Designing a minibinder for a Flavobacteriaceae lipocalin

This site mixes aromatic and aliphatic side chains with charged groups and exposed backbone, spread over strands and loops. A binder has to cover the greasy parts while finding partners for the polar groups it takes out of water. The target is a lipocalin family protein from Flavobacteriaceae, and the binder is a three-helix protein of 63 residues. All structures and binding outcomes here are computed predictions, not measurements.

Target sequence: MKYYRIILLSFIVIFSSCSNKTENEESNSNLIGNWRFVSETYDGEVLESSECEGEQRISFKNDSTYISTWRPGIPNPPETPPCELEQFSGLFNNNEMKISFFLENDTDFTNPTQTVTILTLSESSLIYQTTRRRSFEDDESTISILTWTKIE

Starting binder: MKEELKKLFEEFKKLFKEVMKERGIDEKKLSDEDIYRSFQRWYKLGGSDDLFTKIIGEVLKRQ

Each mutant is made from, and compared with, the best design so far, called the template.

Does the mutant with Gln40 to Asn and Leu45 to Gln bind more tightly than the starting binder? Prediction: yes, more tightly. In helix 2, Asn40 hydrogen bonds to the target backbone at Gly73 and Ile74, instead of Arg71 and Gly73, and also to target Glu86. Gln45 trades packing on target Phe88 for a hydrogen bond to target Tyr66. Better polar pairing at either position may explain the gain. Both edits enter the template.

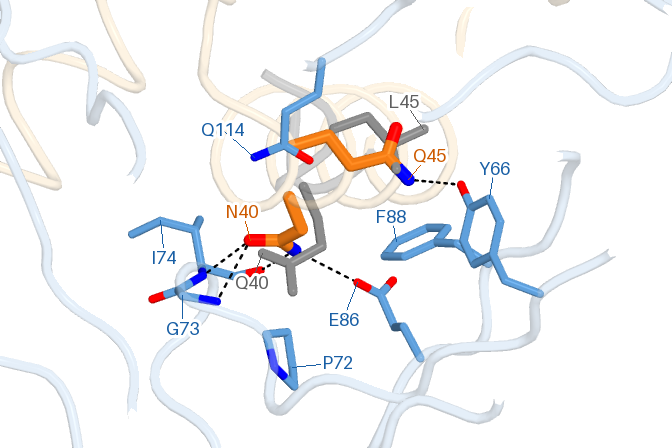
Gln40 to Asn and Leu45 to Gln, with old side chains gray, new ones orange, and target residues including Tyr66, Ile74 and Glu86 blue. Each close-up shows one of several predicted models, with close polar atoms joined by dashes; the discussion ignores those that don't recur across predictions.

Do Phe12 to Leu and Glu18 to Arg damage binding? Prediction: they do; binding suffers badly. In helix 1, Phe12 rests against target Phe136, while Glu18 has no lasting contact. The mutant cannot be placed reliably, so blaming the lost ring is only an inference.

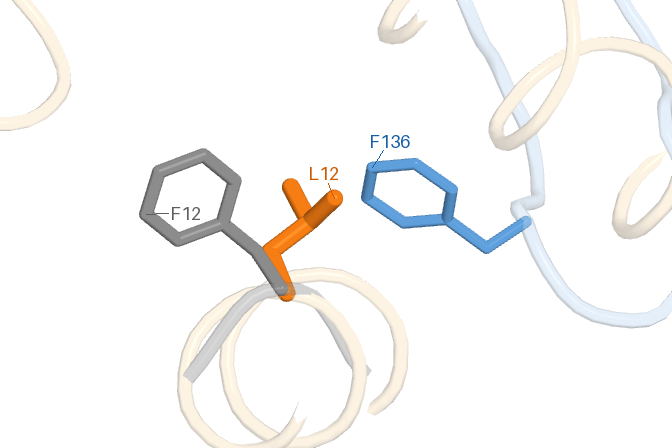
Phe12 to Leu, overlaid on the template pose beside target Phe136.

Is binding impaired by Phe12 to Glu and Glu22 to Asp? Prediction: yes, severely. Glu12 lies against target Arg134 instead of Phe136, and position 22 loses a faint contact with target Ile7. The binder shifts, and its Met1 and Glu4 leave target Tyr42. A carboxylate is probably a poor substitute for aromatic packing.

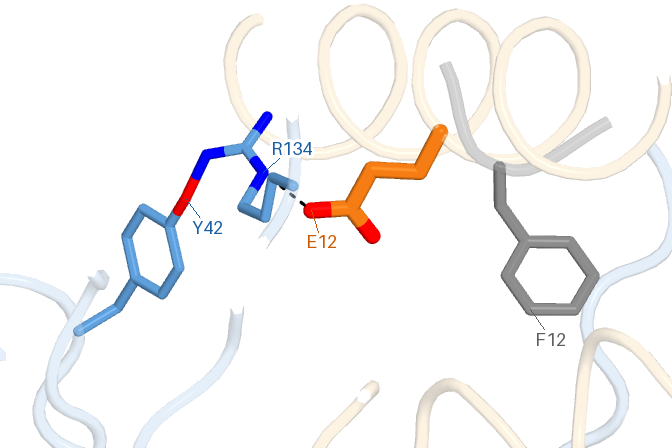
Phe12 to Glu near target Tyr42 and Arg134, with the template overlaid on the new pose.

What consequence do Asn40 to Thr and Leu51 to Met have for binding? Prediction: it becomes much weaker. Thr40 touches target Gly73 but makes none of the asparagine's hydrogen bonds. In helix 3, Met51 leaves target Thr113 and only grazes Leu103. The missing amide is a plausible cause, though the edits are not separated.

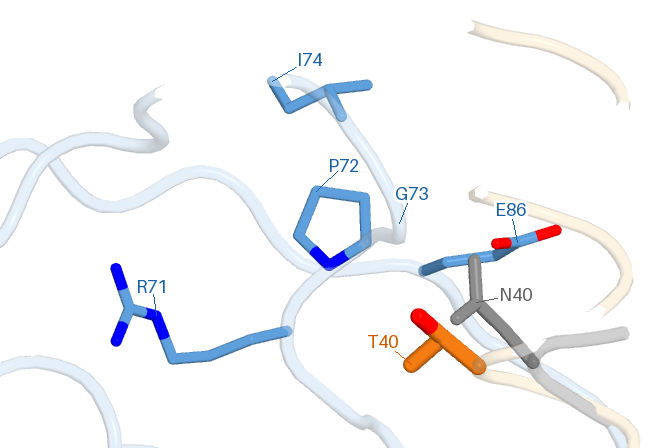
Asn40 to Thr beside target Arg71 through Ile74 and Glu86.

Does the mutant with Leu8 to Val and Phe39 to Val bind more tightly than the template? Prediction: no, far less tightly. Leu8 lies along target Arg133 through Ser135, and Phe39 covers target Ile74. No dependable pose emerges, but valine is smaller and less suited to helices, so packing and folding could both suffer.

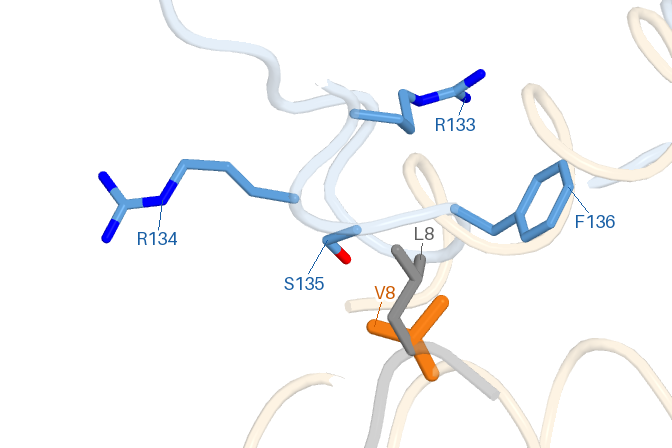
Leu8 to Val, overlaid on the template pose beside target Arg133 through Phe136.

Do Leu15 to Lys and Leu51 to Ala damage binding? Prediction: they don't; binding improves. Lys15 in helix 1 gives up target Tyr3 and Ile6 but keeps Phe136, and Ala51 still meets target Thr113. The benefit may be indirect: binder Arg41 gains hydrogen bonds to target Tyr66 and the Ser89 backbone, and binder Lys2 pairs with target Glu79. Both edits are carried forward.

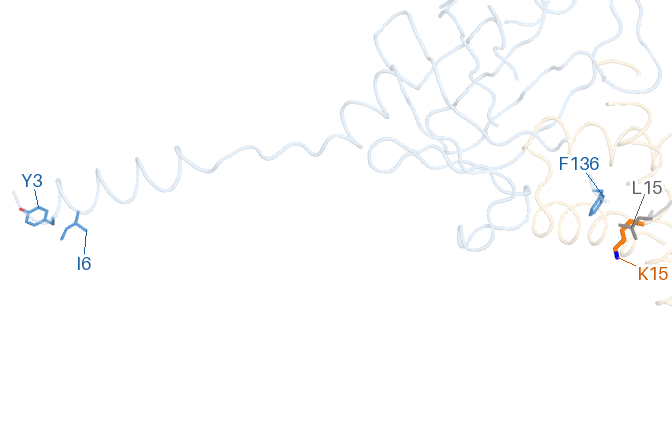
Leu15 to Lys with target Tyr3, Ile6 and Phe136.

Is binding impaired by Glu11 to Gln and Lys54 to Arg? Prediction: no, it's preserved. Gln11 keeps the hydrogen bonds to the target backbone at Phe136 and Glu137. It loses one to target Ser135, perhaps offset by removing a negative charge beside Glu137. Arg54 still bonds to the target Pro112 backbone. The template stays unchanged, as with every tie.

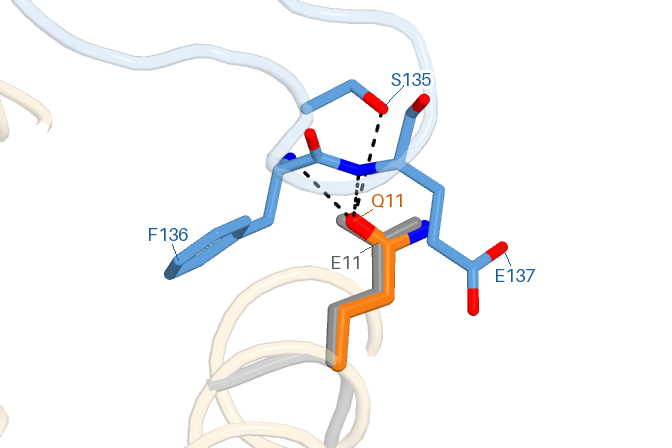
Glu11 to Gln with target Ser135, Phe136 and Glu137.

What do Phe9 to His and Lys15 to Arg do to binding? Prediction: it is essentially unchanged. His9 takes over the packing on target Ile74, and Arg15 that on target Phe136. A ring for a ring and one long cation for another appear to suffice.

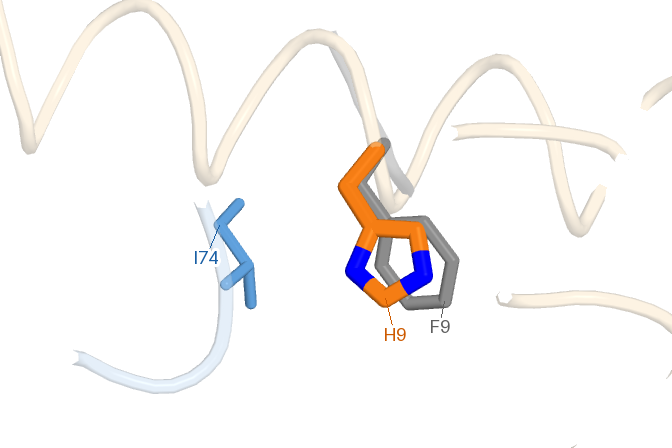
Phe9 to His beside target Ile74.

Does the mutant with Phe39 to Tyr and Phe52 to Trp bind more tightly? Prediction: no, far less tightly. Tyr39 loses contact with target Ile74, and binder Asn40 loses its bond to that residue's backbone. Trp52 in helix 3 still meets target Phe136. Either enlarged ring may disturb a close fit.

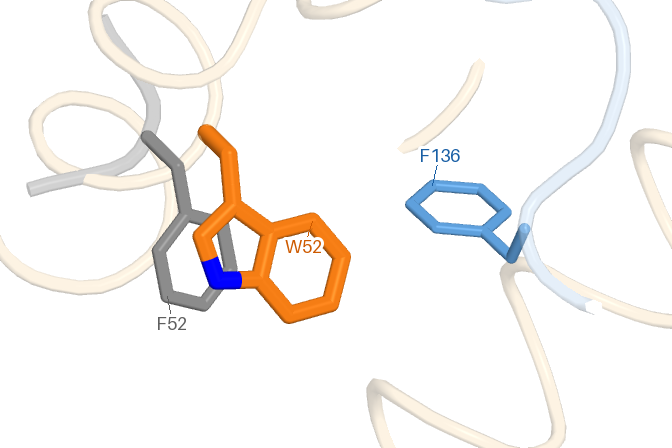
Phe52 to Trp beside target Phe136.

Do Asn40 to Phe and Tyr43 to Phe damage binding? Prediction: they do; binding suffers. Phe40 lies against target Trp70, Pro72 and Glu86, while Phe43 keeps target Arg132 and adds Tyr42 and Leu47. The binder shifts, and the extra packing apparently fails to repay the lost hydrogen bonds of Asn40.

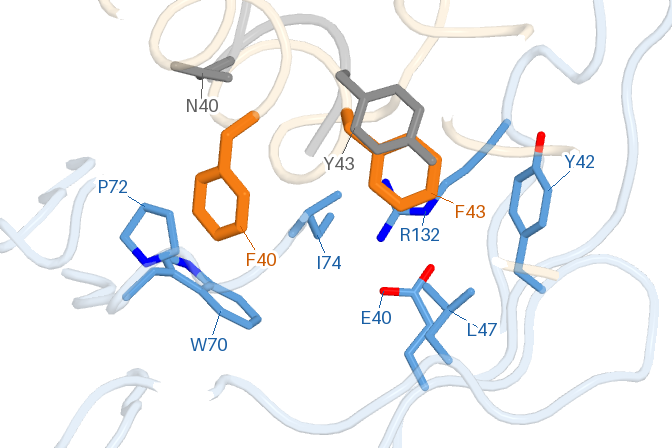
Asn40 to Phe and Tyr43 to Phe among target Tyr42, Leu47, Trp70, Pro72 and Arg132.

Is binding impaired by Trp42 to Met and Gly46 to Ser? Prediction: yes, greatly. Trp42 in helix 2 spans target Arg133 and Phe136, and Gly46 in the following loop bonds backbone to backbone with that arginine. The mutant's placement is uncertain. Losing either the broad ring or glycine's backbone freedom could be responsible.

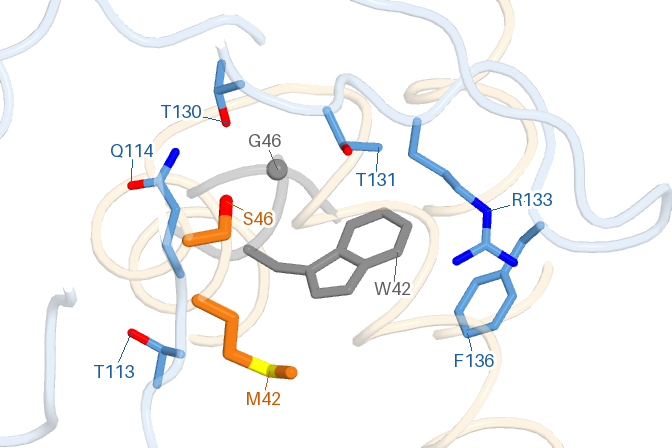
Trp42 to Met and Gly46 to Ser, overlaid on the template pose near target Thr131, Arg133 and Phe136.

What consequence do Leu5 to Ala and Lys44 to Thr have? Prediction: none of note; binding is about the same. Ala5 leaves target Gly73 and just brushes Ile74. Thr44 loses a bond to the target Arg71 backbone but touches target Phe88 as well as Trp70. Neither long side chain seems essential.

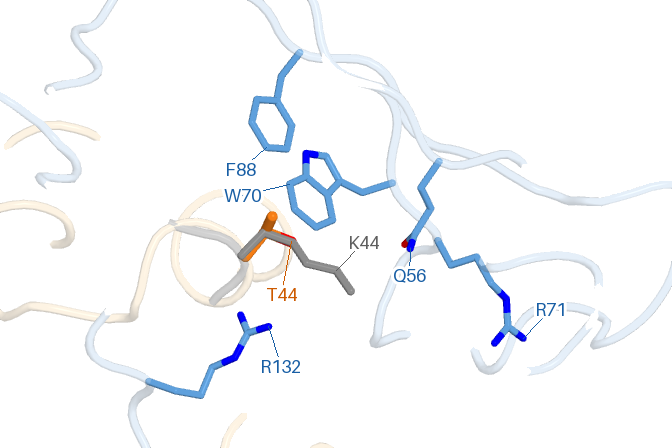
Lys44 to Thr with target Trp70, Arg71, Phe88 and Arg132.

Does the mutant with Glu11 to Asp and Lys54 to Arg bind more tightly? Prediction: no, much less tightly. Asp11 keeps target Ser135 but loses the backbone bonds at Phe136 and Glu137. The binder shifts, and Arg54 bonds to the target backbone at Thr113 instead of Pro112. Since Arg54 is tolerated alongside Gln11, aspartate's shorter reach is the likely cause.

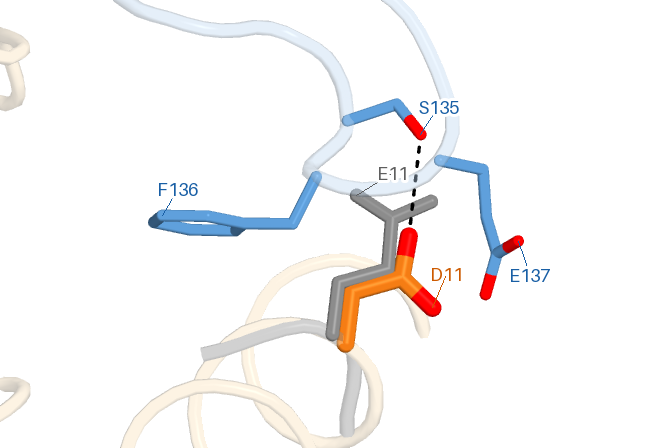
Glu11 to Asp near target Ser135 through Glu137, with the template overlaid on the new pose.

Do Tyr43 to Asp and Lys54 to Leu damage binding? Prediction: they don't; binding improves. Asp43 replaces packing and a backbone hydrogen bond with a salt bridge to the same target residue, Arg132. Leu54 keeps the packing on target Asn111 and Thr113 without the bond to Pro112. Charge pairing is an attractive explanation, but either edit may contribute. Both join the template.

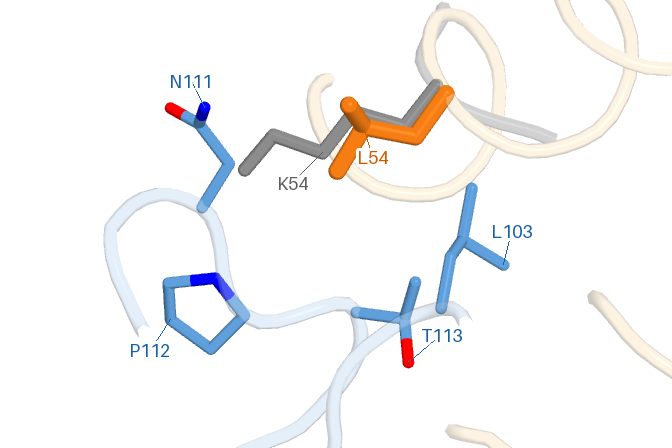
Lys54 to Leu with target Leu103, Asn111, Pro112 and Thr113.

Is binding impaired by Ala51 to Asn and Phe52 to Trp? Prediction: yes, severely. Asn51 adds a bond to the target Thr113 backbone, but Trp52 leaves target Phe136, and the start of helix 1 loses target Tyr42. Both mutants carrying Trp52 fare badly, which casts suspicion on its bulk without isolating it.

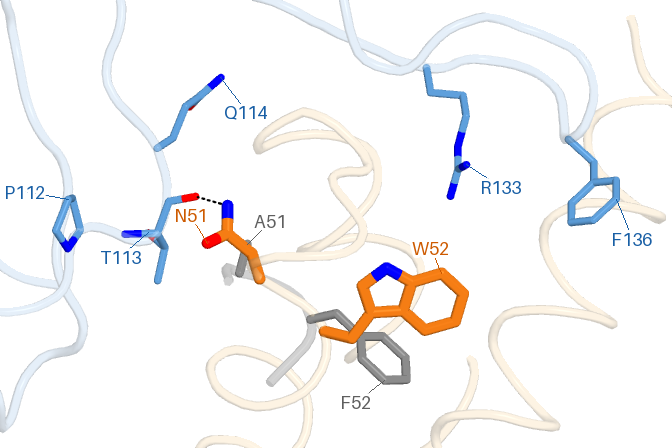
Ala51 to Asn and Phe52 to Trp near target Thr113, Arg133 and Phe136.

What do Lys44 to Arg and Asp49 to Glu do to binding? Prediction: it stays about level. Arg44 remains on target Trp70 and Phe88 and gains a salt bridge to target Glu40, while position 49 in helix 3 loses its bridge to target Arg133. The changes may cancel, or both may matter little.

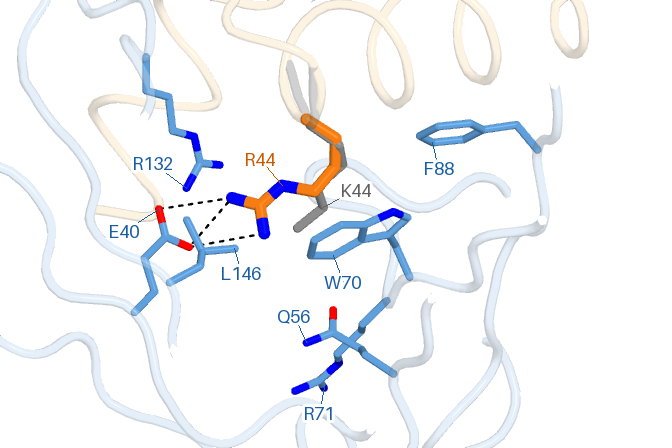
Lys44 to Arg with target Glu40, Trp70, Phe88 and Arg132.

Does the mutant with Glu4 to Leu and Asp49 to Gly bind more tightly? Prediction: no, about as tightly. Leu4 replaces polar bonds to target Tyr42 and Arg134 with packing on both. Gly49 gives up the bridge to target Arg133 but also removes a like charge near target Asp139. Neither salt bridge appears indispensable.

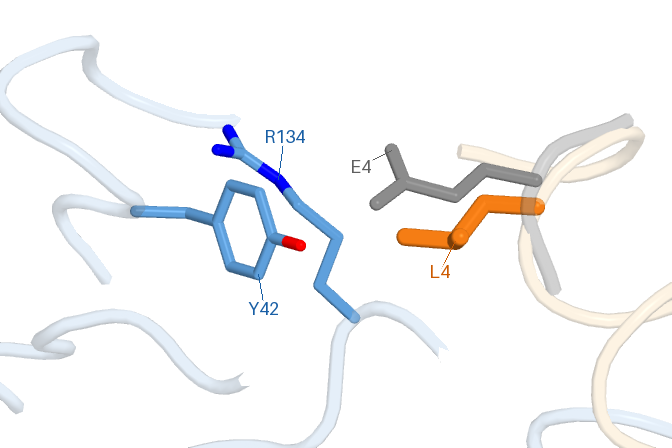
Glu4 to Leu with target Tyr42 and Arg134.

Do Asp43 to Phe and Ile55 to Thr damage binding? Prediction: they do; binding suffers greatly. Phe43 exchanges the salt bridge for packing on target Tyr42 and Arg132, and binder Leu5 and Phe9 lose target Ile74. Position 55 has no stable target contact either way, so any harm from threonine may come through the binder's own fold.

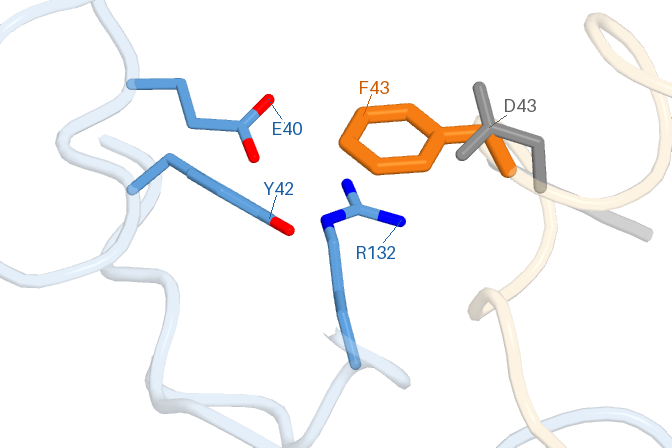
Asp43 to Phe with target Glu40, Tyr42 and Arg132.

The best design carries Lys15, Asn40, Asp43, Gln45, Ala51 and Leu54, and is predicted to bind far better than the starting binder, with a confidently modelled interface.

Final binder: MKEELKKLFEEFKKKFKEVMKERGIDEKKLSDEDIYRSFNRWDKQGGSDDAFTLIIGEVLKRQ

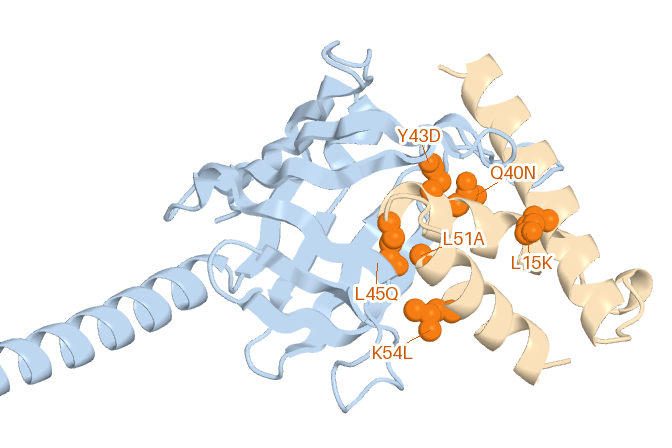
The final complex, with the target pale blue, the binder pale orange and side chains that differ from the start as orange spheres.

The predictions favor a binder that encloses two hydrophobic target residues: Phe136, using binder Leu8, Phe12, Trp42 and Phe52, and Ile74, using binder Phe9, Tyr36 and Phe39. Around these they favor polar groups of suitable reach, with Glu or Gln at binder position 11 and Asn at 40 bonding to target backbone. Binder Arg41 and Gln45 meet target Tyr66, an acid at 43 faces target Arg132, and nonpolar residues at 51 and 54 rest on target Thr113.

Binder positions 4, 5, 9, 15, 44 and 49 appear more forgiving. Because the edits come in pairs, individual blame is tentative, but the predictions argue against shortening 8 or 11, removing the rings at 12, 39 or 42, enlarging 39 or 52, and replacing Asn40, Gly46 or Ile55.